# Fitting an antibody to the sulfur carrier subunit of molybdopterin synthase

How do you cover a surface where aromatic rings lie right beside acidic and basic side chains? Burying a ring is usually favorable, but taking water away from a charge is costly unless something replaces it. That was the problem posed by our target, the molybdopterin synthase sulfur carrier subunit from Gammaproteobacteria.

The target: MIKVVFFARVREQLGMDELALQAEFADVSSLRTHLAKRNDNWARVFADHNLLVAVNHEMASSATALTSGDEVAFFPPVTGG

The starting antibody Fv: VH: QVQLVQSGAEVKKPGASVKVSCKGSGYTFKIYLIHWVRQAPGQRLEWIGEIYTLAGVPYYNQKFKGRVTLTVDISASTAYMELSSLRSEDTAVYYCARGIDPFFQKRDLAVWGQGTLVTVSS VL: DVVMTQSPLSLPVTPGEPASISCRSSQSALYSYGEQRLNWYLQKPGQSPQLLIYGASNRFSGVPDRFSGSGSGTDFTLKISRVEAEDVGVYYCMQITFALLTFGQGTKVEIK

The two are predicted to dock like this:
């Protein structure tokens, strides 16, 4: 199980702040692809190449490997400080 | 023991800025959101915004966007709220607060600072 | 914005008697999997708010069992089975279902 959390405008755009997924994912990239398939709005949100990610409370990248029990956070970059 | 300790009371003139600090102790600071809430005399509590401390990413109540800036210094376990262009209606007690649980970043404001009175008067 | 409306706004009580405070949300506080994202706080005179109830009905650590919460969707209730003198203060409901956190107006509980 992977726990996904959304912060700031990502939470606003998706209309939720958390999601639990029973599926397994090799890495953040494969997770993003799965999330983008949810509907057109999700596809638009996860197409944003500026979207940032953290795994288990550490900054991460699309290449970061995932294992069951991981918590993955998506959030926008800081704008204007 | 989990604590949030805020900076002391401030007296400001209209048009000035104020920066309130909130130091967390007894827990891992970077894994919790820090929220800011204010209460004008005799008024209800009003949420100002929150900051994702790990990444320094704020989210603001739109009412305050443009005048408030939330920041963190992880190495000092301290969050800051700066409010600019102060008006007399900004006279309030300003609180910082932390959620109940870092997993799923729960926003049930369980731990509160002692409050910082900001008085704006000419 | 989600508007939280409390009733009554002032509640004079006699020690030992029950008290009941209602909170109505302009939009449902229900979240995924039946979670009611509605909290209750007590602000005693001169103090910071303290969490009493989270998830509509769960007592926070250290909260006496004379406090109970109930309700779902848009209508929520906080009950004090037997009011004690230390229970005076202002009670607030707050929703956390939406991005903007909003509080009720408060209910001032005082000894009559």
């Amino acid at each position: 199980m992977i726990k996904v959390v959304f912060f700031a405008r990502v939470r606003e755009q998706l209309g939720m702040d958390e999601l639990a997924l029973q599926a397994e994912f090799a890495d953040v990239s494969s997770l993003r692809t799965h999330l983008a398939k949810r509907n057109d709005n999700w596809a638009r949100v996860f197409a944003d190449h500026n979207l940032l990610v953290a795994v288990n409370h550490e900054m991460a990248s699309s290449a970061t490997a995932l294992t069951s029990g991981d918590e993955v956070a998506f959030f926008p970059p800081v704008t204007g400080g | 023991q989990v604590q949030l300790v805020q900076s002391g009371a401030e007296v400001k003139k209209p048009g000035a800025s104020v920066k309130v600090s909130c130091k967390g102790s007894g827990y891992t600071f970077k894994i919790y959101l820090i929220h800011w809430v204010r209460q004008a005399p005799g008024q209800r509590l009003e949420w100002i915004g929150e900051i994702y401390t790990l990444a320094g990413v704020p989210y603001y109540n739109q009412k305050f966007k443009g005048r408030v800036t939330l920041t963190v210094d992880i190495s000092a376990s301290t969050a800051y709220m700066e409010l600019s262009s102060l008006r007399s209606e900004d006279t309030a007690v300003y609180y910082c607060a932390r959620g109940i649980d870092p997993f799923f970043q729960k926003r049930d404001l369980a731990v509160w600072g002692q409050g910082t009175l900001v008085t704006v008067s000419s | 914005d989600v508007v939280m409306t409390q009733s009554p706004l002032s509640l004079p009580v006699t020690p030992g008697e029950p008290a009941s405070i209602s909170c109505r949300s302009s939009q449902s506080a229900l979240y995924s999997y039946g979670e009611q994202r509605l909290n209750w706080y007590l602000q005693k005179p001169g103090q910071s708010p303290q969490l009493l109830i989270y998830g509509a009905s769960n007592r926070f650590s250290g909260v006496p069992d004379r406090f109970s919460g109930s309700g779902s969707g848009t209508d929520f209730t906080l009950k004090i089975s037997r009011v004690e003198a230390e229970d005076v203060g202002v009670y607030y409901c707050m929703q956390i279902t939406f991005a903007l956190l909003t509080f009720g107006q408060g209910t001032k509980v005082e000894i009559k």

All structures and outcomes here were computed, and none was confirmed by experiment. Each variant was compared with the best design so far, which I'll call the template. Antibody residues are marked heavy or light and numbered sequentially along each chain; unmarked residues belong to the target.

## Heavy F104L

Let's begin in CDR-H3, where heavy F104 rested against the target's K3 and E18 and made a backbone hydrogen bond to E71. Judged against the template, leucine conferred essentially no change in predicted binding. It kept no steady target contact, so the ring may have contributed little in this setting. The template stayed.

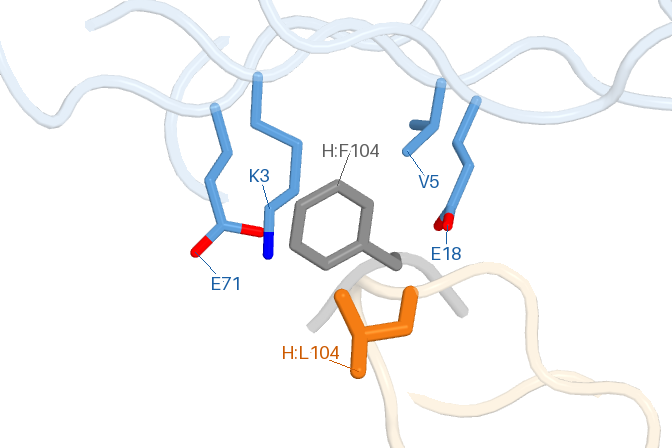
Heavy F104L, with the old side chain gray, the new one orange, and target K3, V5, E18 and E71 blue. The close-ups each come from a single predicted structure, whose polar contacts are dashed; the text counts only contacts that most of the models share.

## Heavy K106H

In the same loop, heavy K106 formed a salt bridge with E18. The histidine variant was predicted to bind far more tightly, and it became the template.

Histidine lay against F7. Meanwhile heavy P102 reached H57 and heavy F103 reached K3 and V4, although heavy V57 lost F75. Ring contact and a better seated loop probably outweighed the lost charge pair.

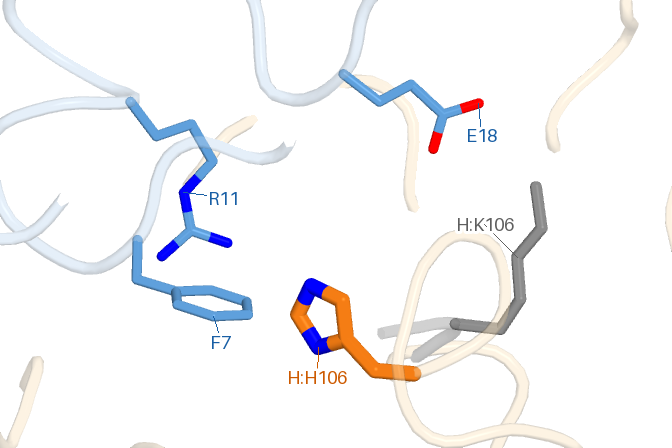
Heavy K106H with target F7, R11 and E18.

## Heavy F103K

Heavy F103, also in CDR-H3, now touched K3, V4, V5, H57, E71 and V72. Lysine here was flagged for a large predicted affinity loss. It only grazed K3, V5 and E71, suggesting that a flexible, charged chain suited this partly hydrophobic patch poorly.

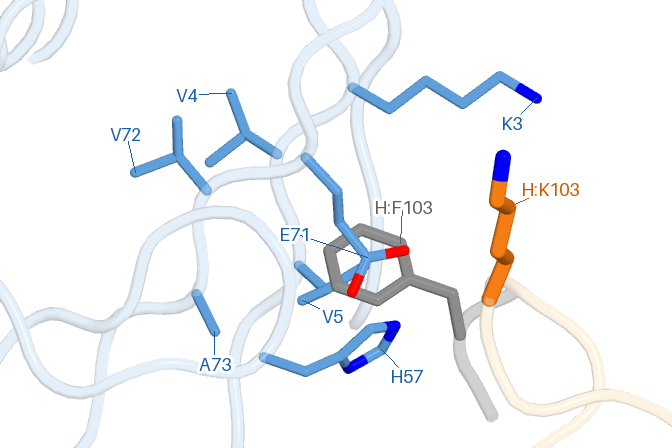
Heavy F103K with target K3, V4, V5, H57 and E71.

## Heavy Y52W

Over in CDR-H2, heavy Y52 sat against two strand residues, F7 and F75. Carrying tryptophan, the modelled complex appeared far less stable than the template. No reliable binding arrangement emerged, so I can only suggest that the double ring was too bulky.

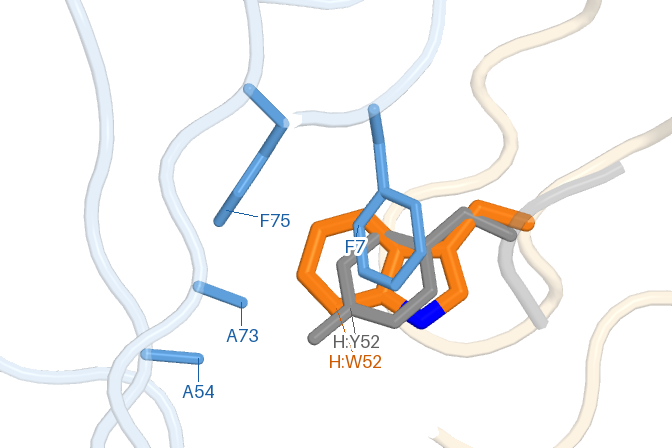
Heavy Y52W with target F7, A54, A73 and F75.

## Heavy F104R

In this template, heavy F104 contacted K3, V5 and E18. What arginine did to predicted binding was reduce it sharply. It merely brushed K3 and E18, while neighboring heavy F103 traded its packing against K3, V4 and V5 for a backbone hydrogen bond to K3. Since leucine had been tolerated earlier, the trouble may have been positive charge near K3 more than loss of the ring.

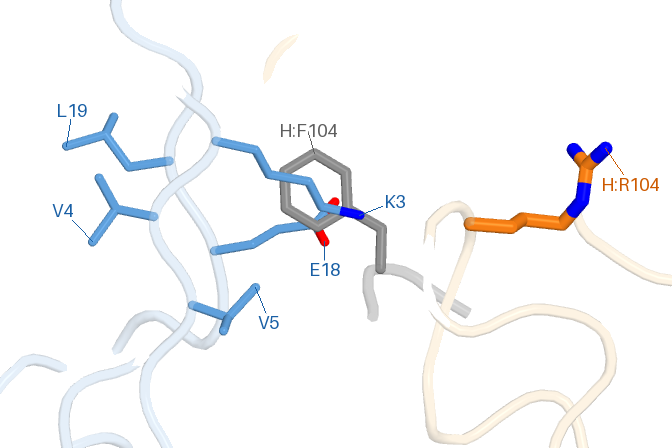
Heavy F104R with target K3, V5 and E18.

## Heavy I31Y

In CDR-H1, heavy I31 leaned on H57, in a target loop. If you put tyrosine there, predicted binding went down steeply. The antibody could not be placed with confidence; perhaps a large, rigid ring found no room.

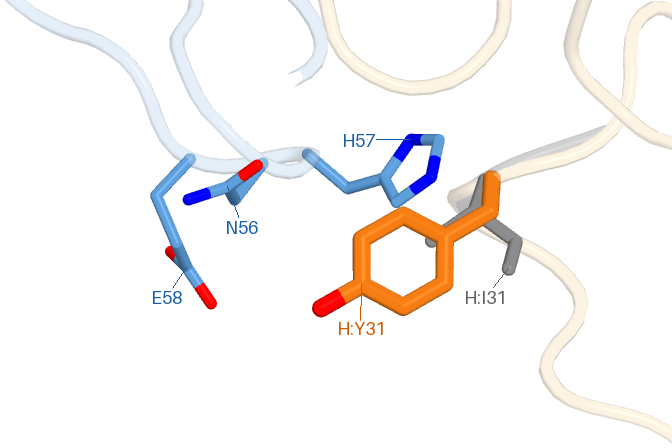
Heavy I31Y laid onto the template's pose, with target N56, H57 and E58.

## Light R37Y

Now to CDR-L1, where light R37 made salt bridges with D17 and E18. Judged against the template, tyrosine conferred greatly diminished predicted binding. The geometry became uncertain, plausibly because a neutral ring could not replace a positive charge facing adjacent acids.

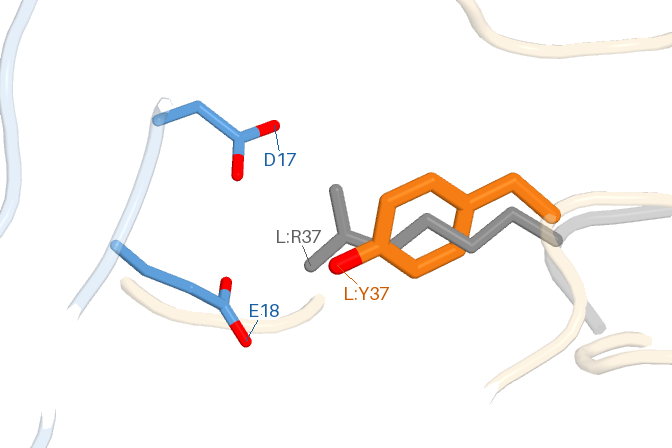
Light R37Y laid onto the template's pose, with target D17 and E18.

## Heavy L54H

Heavy L54, in CDR-H2, lay along the target loop at H57, E58 and M59. The histidine variant was predicted to bind far less tightly. It gave no trustworthy structure to inspect, but a flat, polar ring may have matched this surface less well than leucine.

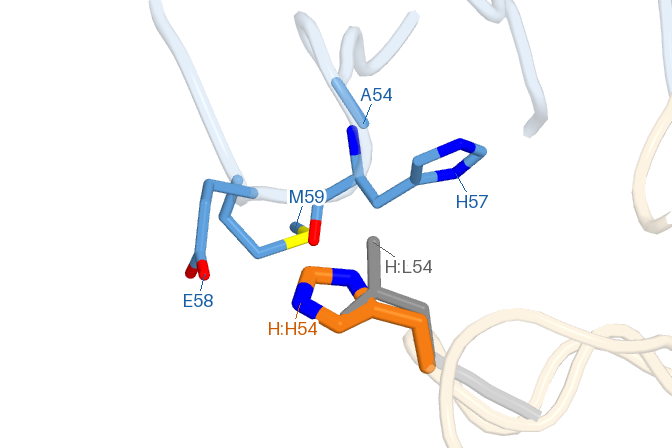
Heavy L54H laid onto the template's pose, with target A54, H57, E58 and M59.

## Heavy Y52T

We return to heavy Y52 and its partners F7 and F75. Threonine drew a flag for a large predicted loss of affinity. The modelled complex had no dependable arrangement, and my inference is that threonine was too short to span those rings.

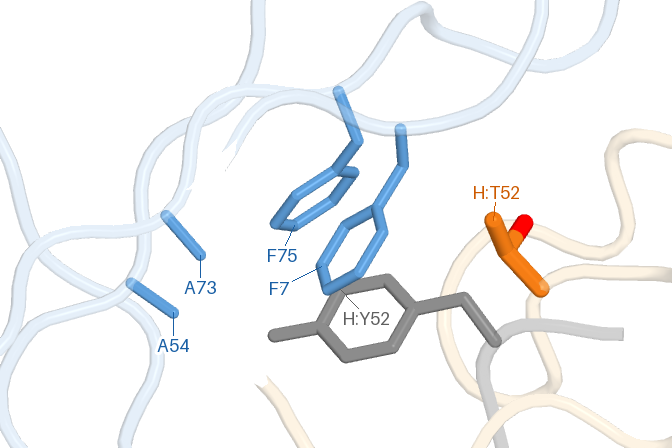
Heavy Y52T with target F7, A54, A73 and F75.

## Heavy G56M

Heavy G56, in CDR-H2, only skimmed V78. With methionine, the modelled complex appeared about as stable as the template, which was retained. Methionine also just skimmed V78, so its extra length apparently added no useful contact.

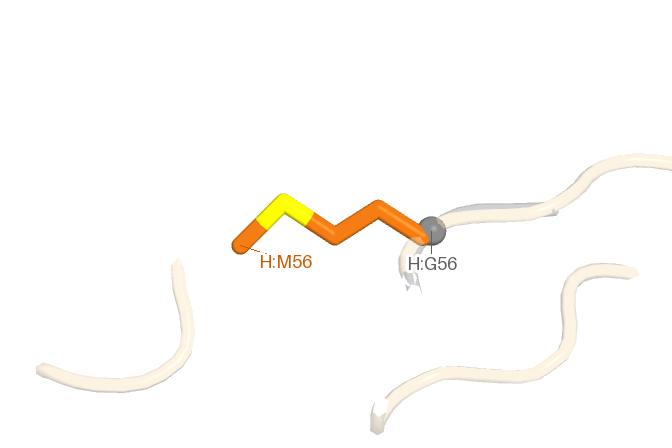
Heavy G56M, with no target residue close enough to be drawn.

## Heavy F103P

Recall that heavy F103 spread across K3, V4, V5, H57, E71 and V72. What proline did to predicted binding was improve it, and this variant became the template.

Proline touched only K3 and E71, and heavy P102 lost H57. Elsewhere, though, heavy K30 gained a hydrogen bond to the H57 backbone, heavy Y59 settled against E12, and heavy R107 formed a salt bridge with D17. Proline restricts the backbone, and may have shaped the loop in a way that helped the wider interface.

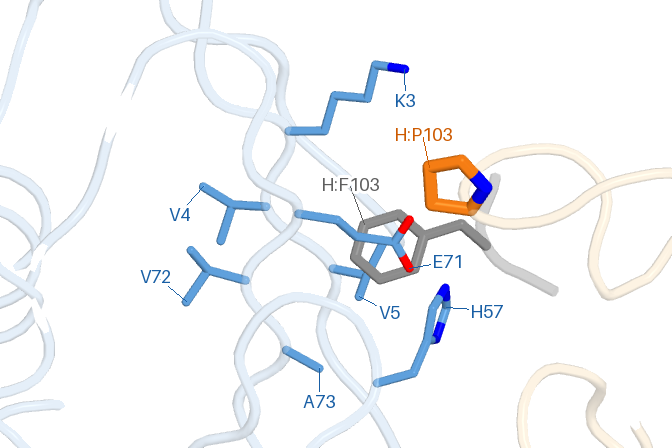
Heavy F103P with target K3, V4, V5, H57 and E71.

## Heavy P103D

That proline sat against K3 and E71. If you replaced it with aspartate, predicted binding fell a long way. No convincing placement was found. Aspartate removed the backbone restraint and may have repelled E71; both charges had now fared badly at this position.

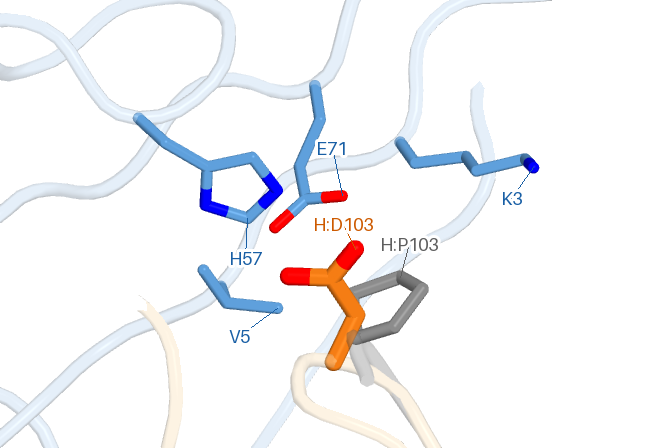
Heavy P103D laid onto the template's pose, with target K3, V5, H57 and E71.

## Heavy I31K

Heavy I31 still rested on H57. Judged against the template, lysine conferred no appreciable change in predicted binding and was not adopted. It preserved that contact, presumably through the hydrocarbon part of its side chain.

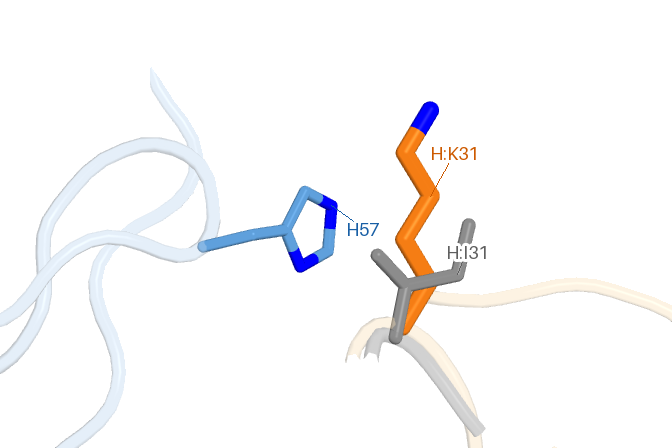
Heavy I31K with target H57.

## Heavy Y52L

Next, leucine replaced heavy Y52 against F7 and F75. This variant was predicted to bind less tightly than the template. Leucine reached both rings, but heavy L54 lost E58 and heavy R107 lost its salt bridge with D17. The cost may therefore have come from shifts elsewhere.

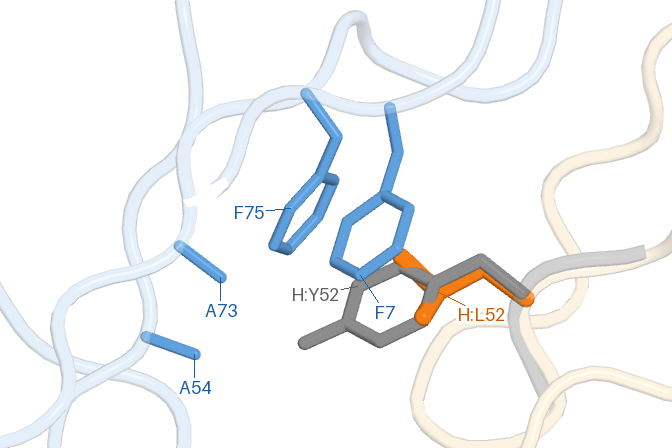
Heavy Y52L with target F7, A54, A73 and F75.

## Heavy I31G

Glycine removed the side chain that heavy I31 laid against H57. The prediction flagged a loss of affinity. Glycine hardly reached H57, and heavy K30 lost its hydrogen bond there. Heavy P103 also left K3 and E71, while heavy F104 picked up H57, E71 and a backbone hydrogen bond to K3. A side chain at heavy 31 seemed to help hold the surrounding loops in register.

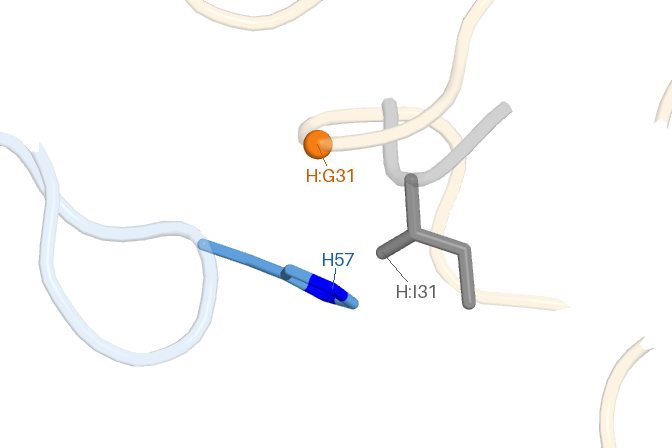
Heavy I31G with target H57.

## Heavy V57S

In CDR-H2, heavy V57 nestled against P76. Carrying serine, the modelled complex appeared less stable. Serine formed a hydrogen bond to the P76 backbone, which probably did not repay the lost nonpolar contact and the cost of taking a hydroxyl out of water.

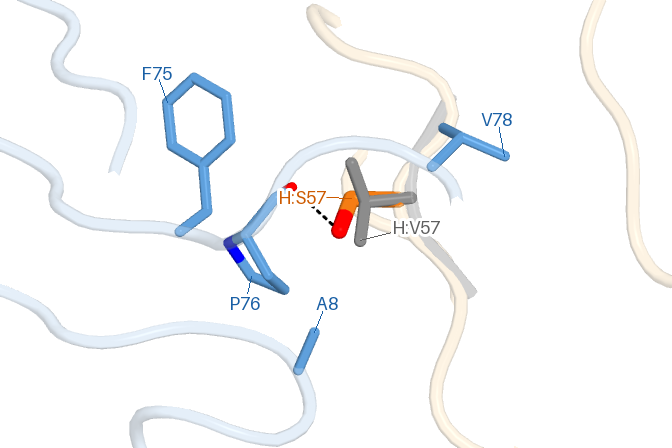
Heavy V57S with target A8, F75, P76 and V78.

## Light F98P

In CDR-L3, light F98 made a backbone hydrogen bond to R11, on a target helix. The effect of proline on predicted binding was to improve it, and the substitution was carried forward.

Proline kept that bond and also fitted against R11 and G15. Light A99 lost its own backbone bond to R11, but heavy P102, heavy F104 and heavy R107 gained packing against H57, A20 and D17, respectively. The compact ring may have allowed a closer fit.

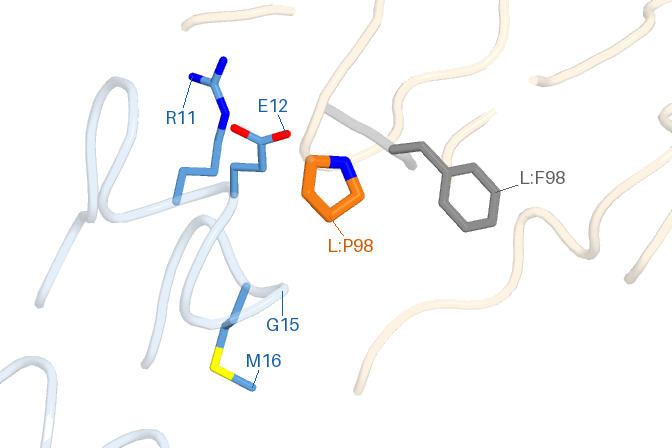
Light F98P with target R11, E12, G15 and M16.

## Heavy Y52L, revisited

Heavy Y52 still contacted F7 and F75. If you made the leucine substitution on this template, predicted binding stayed roughly put, so tyrosine remained. Leucine again touched both rings, and heavy L54 lost E58 and M59. This time the heavy R107 salt bridge survived, which might explain why the same substitution cost less.

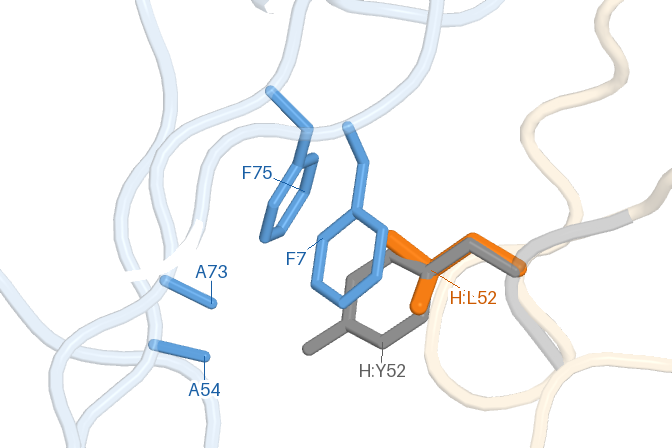
Heavy Y52L with target F7, A54, A73 and F75.

## What this target asked of a binder

The best design combined heavy K106H, heavy F103P and light F98P, and its predicted binding was far better than that of the starting antibody.

Its sequence: VH: QVQLVQSGAEVKKPGASVKVSCKGSGYTFKIYLIHWVRQAPGQRLEWIGEIYTLAGVPYYNQKFKGRVTLTVDISASTAYMELSSLRSEDTAVYYCARGIDPPFQHRDLAVWGQGTLVTVSS VL: DVVMTQSPLSLPVTPGEPASISCRSSQSALYSYGEQRLNWYLQKPGQSPQLLIYGASNRFSGVPDRFSGSGSGTDFTLKISRVEAEDVGVYYCMQITPALLTFGQGTKVEIK

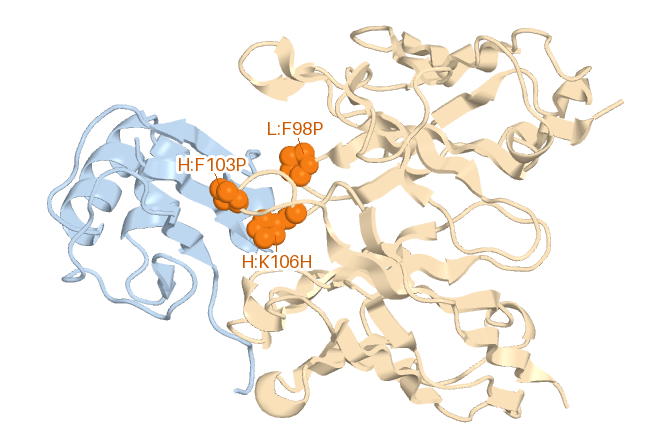
The whole final complex, with the target pale blue, the binder pale orange, and side chains that differ from the start as orange spheres.

So what should you take away? Around the target's F7 and F75, the predictions favored histidine at heavy 106 and tyrosine at heavy 52, where leucine was an equal in only one background. Nearby they favored nonpolar contacts, with heavy L54 along H57 to M59 and heavy V57 on P76. Heavy 31 could meet H57 with either isoleucine or lysine. Proline was preferred at heavy 103 and light 98, probably for loop shape.

The predictions also favored a positive charge at light 37, facing D17 and E18. Further salt bridges joined heavy R107 to D17, heavy K30 to E58 and heavy E50 to R11, although no substitution tested them.

They argued against lysine or aspartate at heavy 103, arginine at heavy 104, tryptophan or threonine at heavy 52, tyrosine or glycine at heavy 31, and the polar replacements tried at heavy 54 and heavy 57. Overall, they favored side chains sized to their patch of the target, in loops that left the neighboring contacts well seated.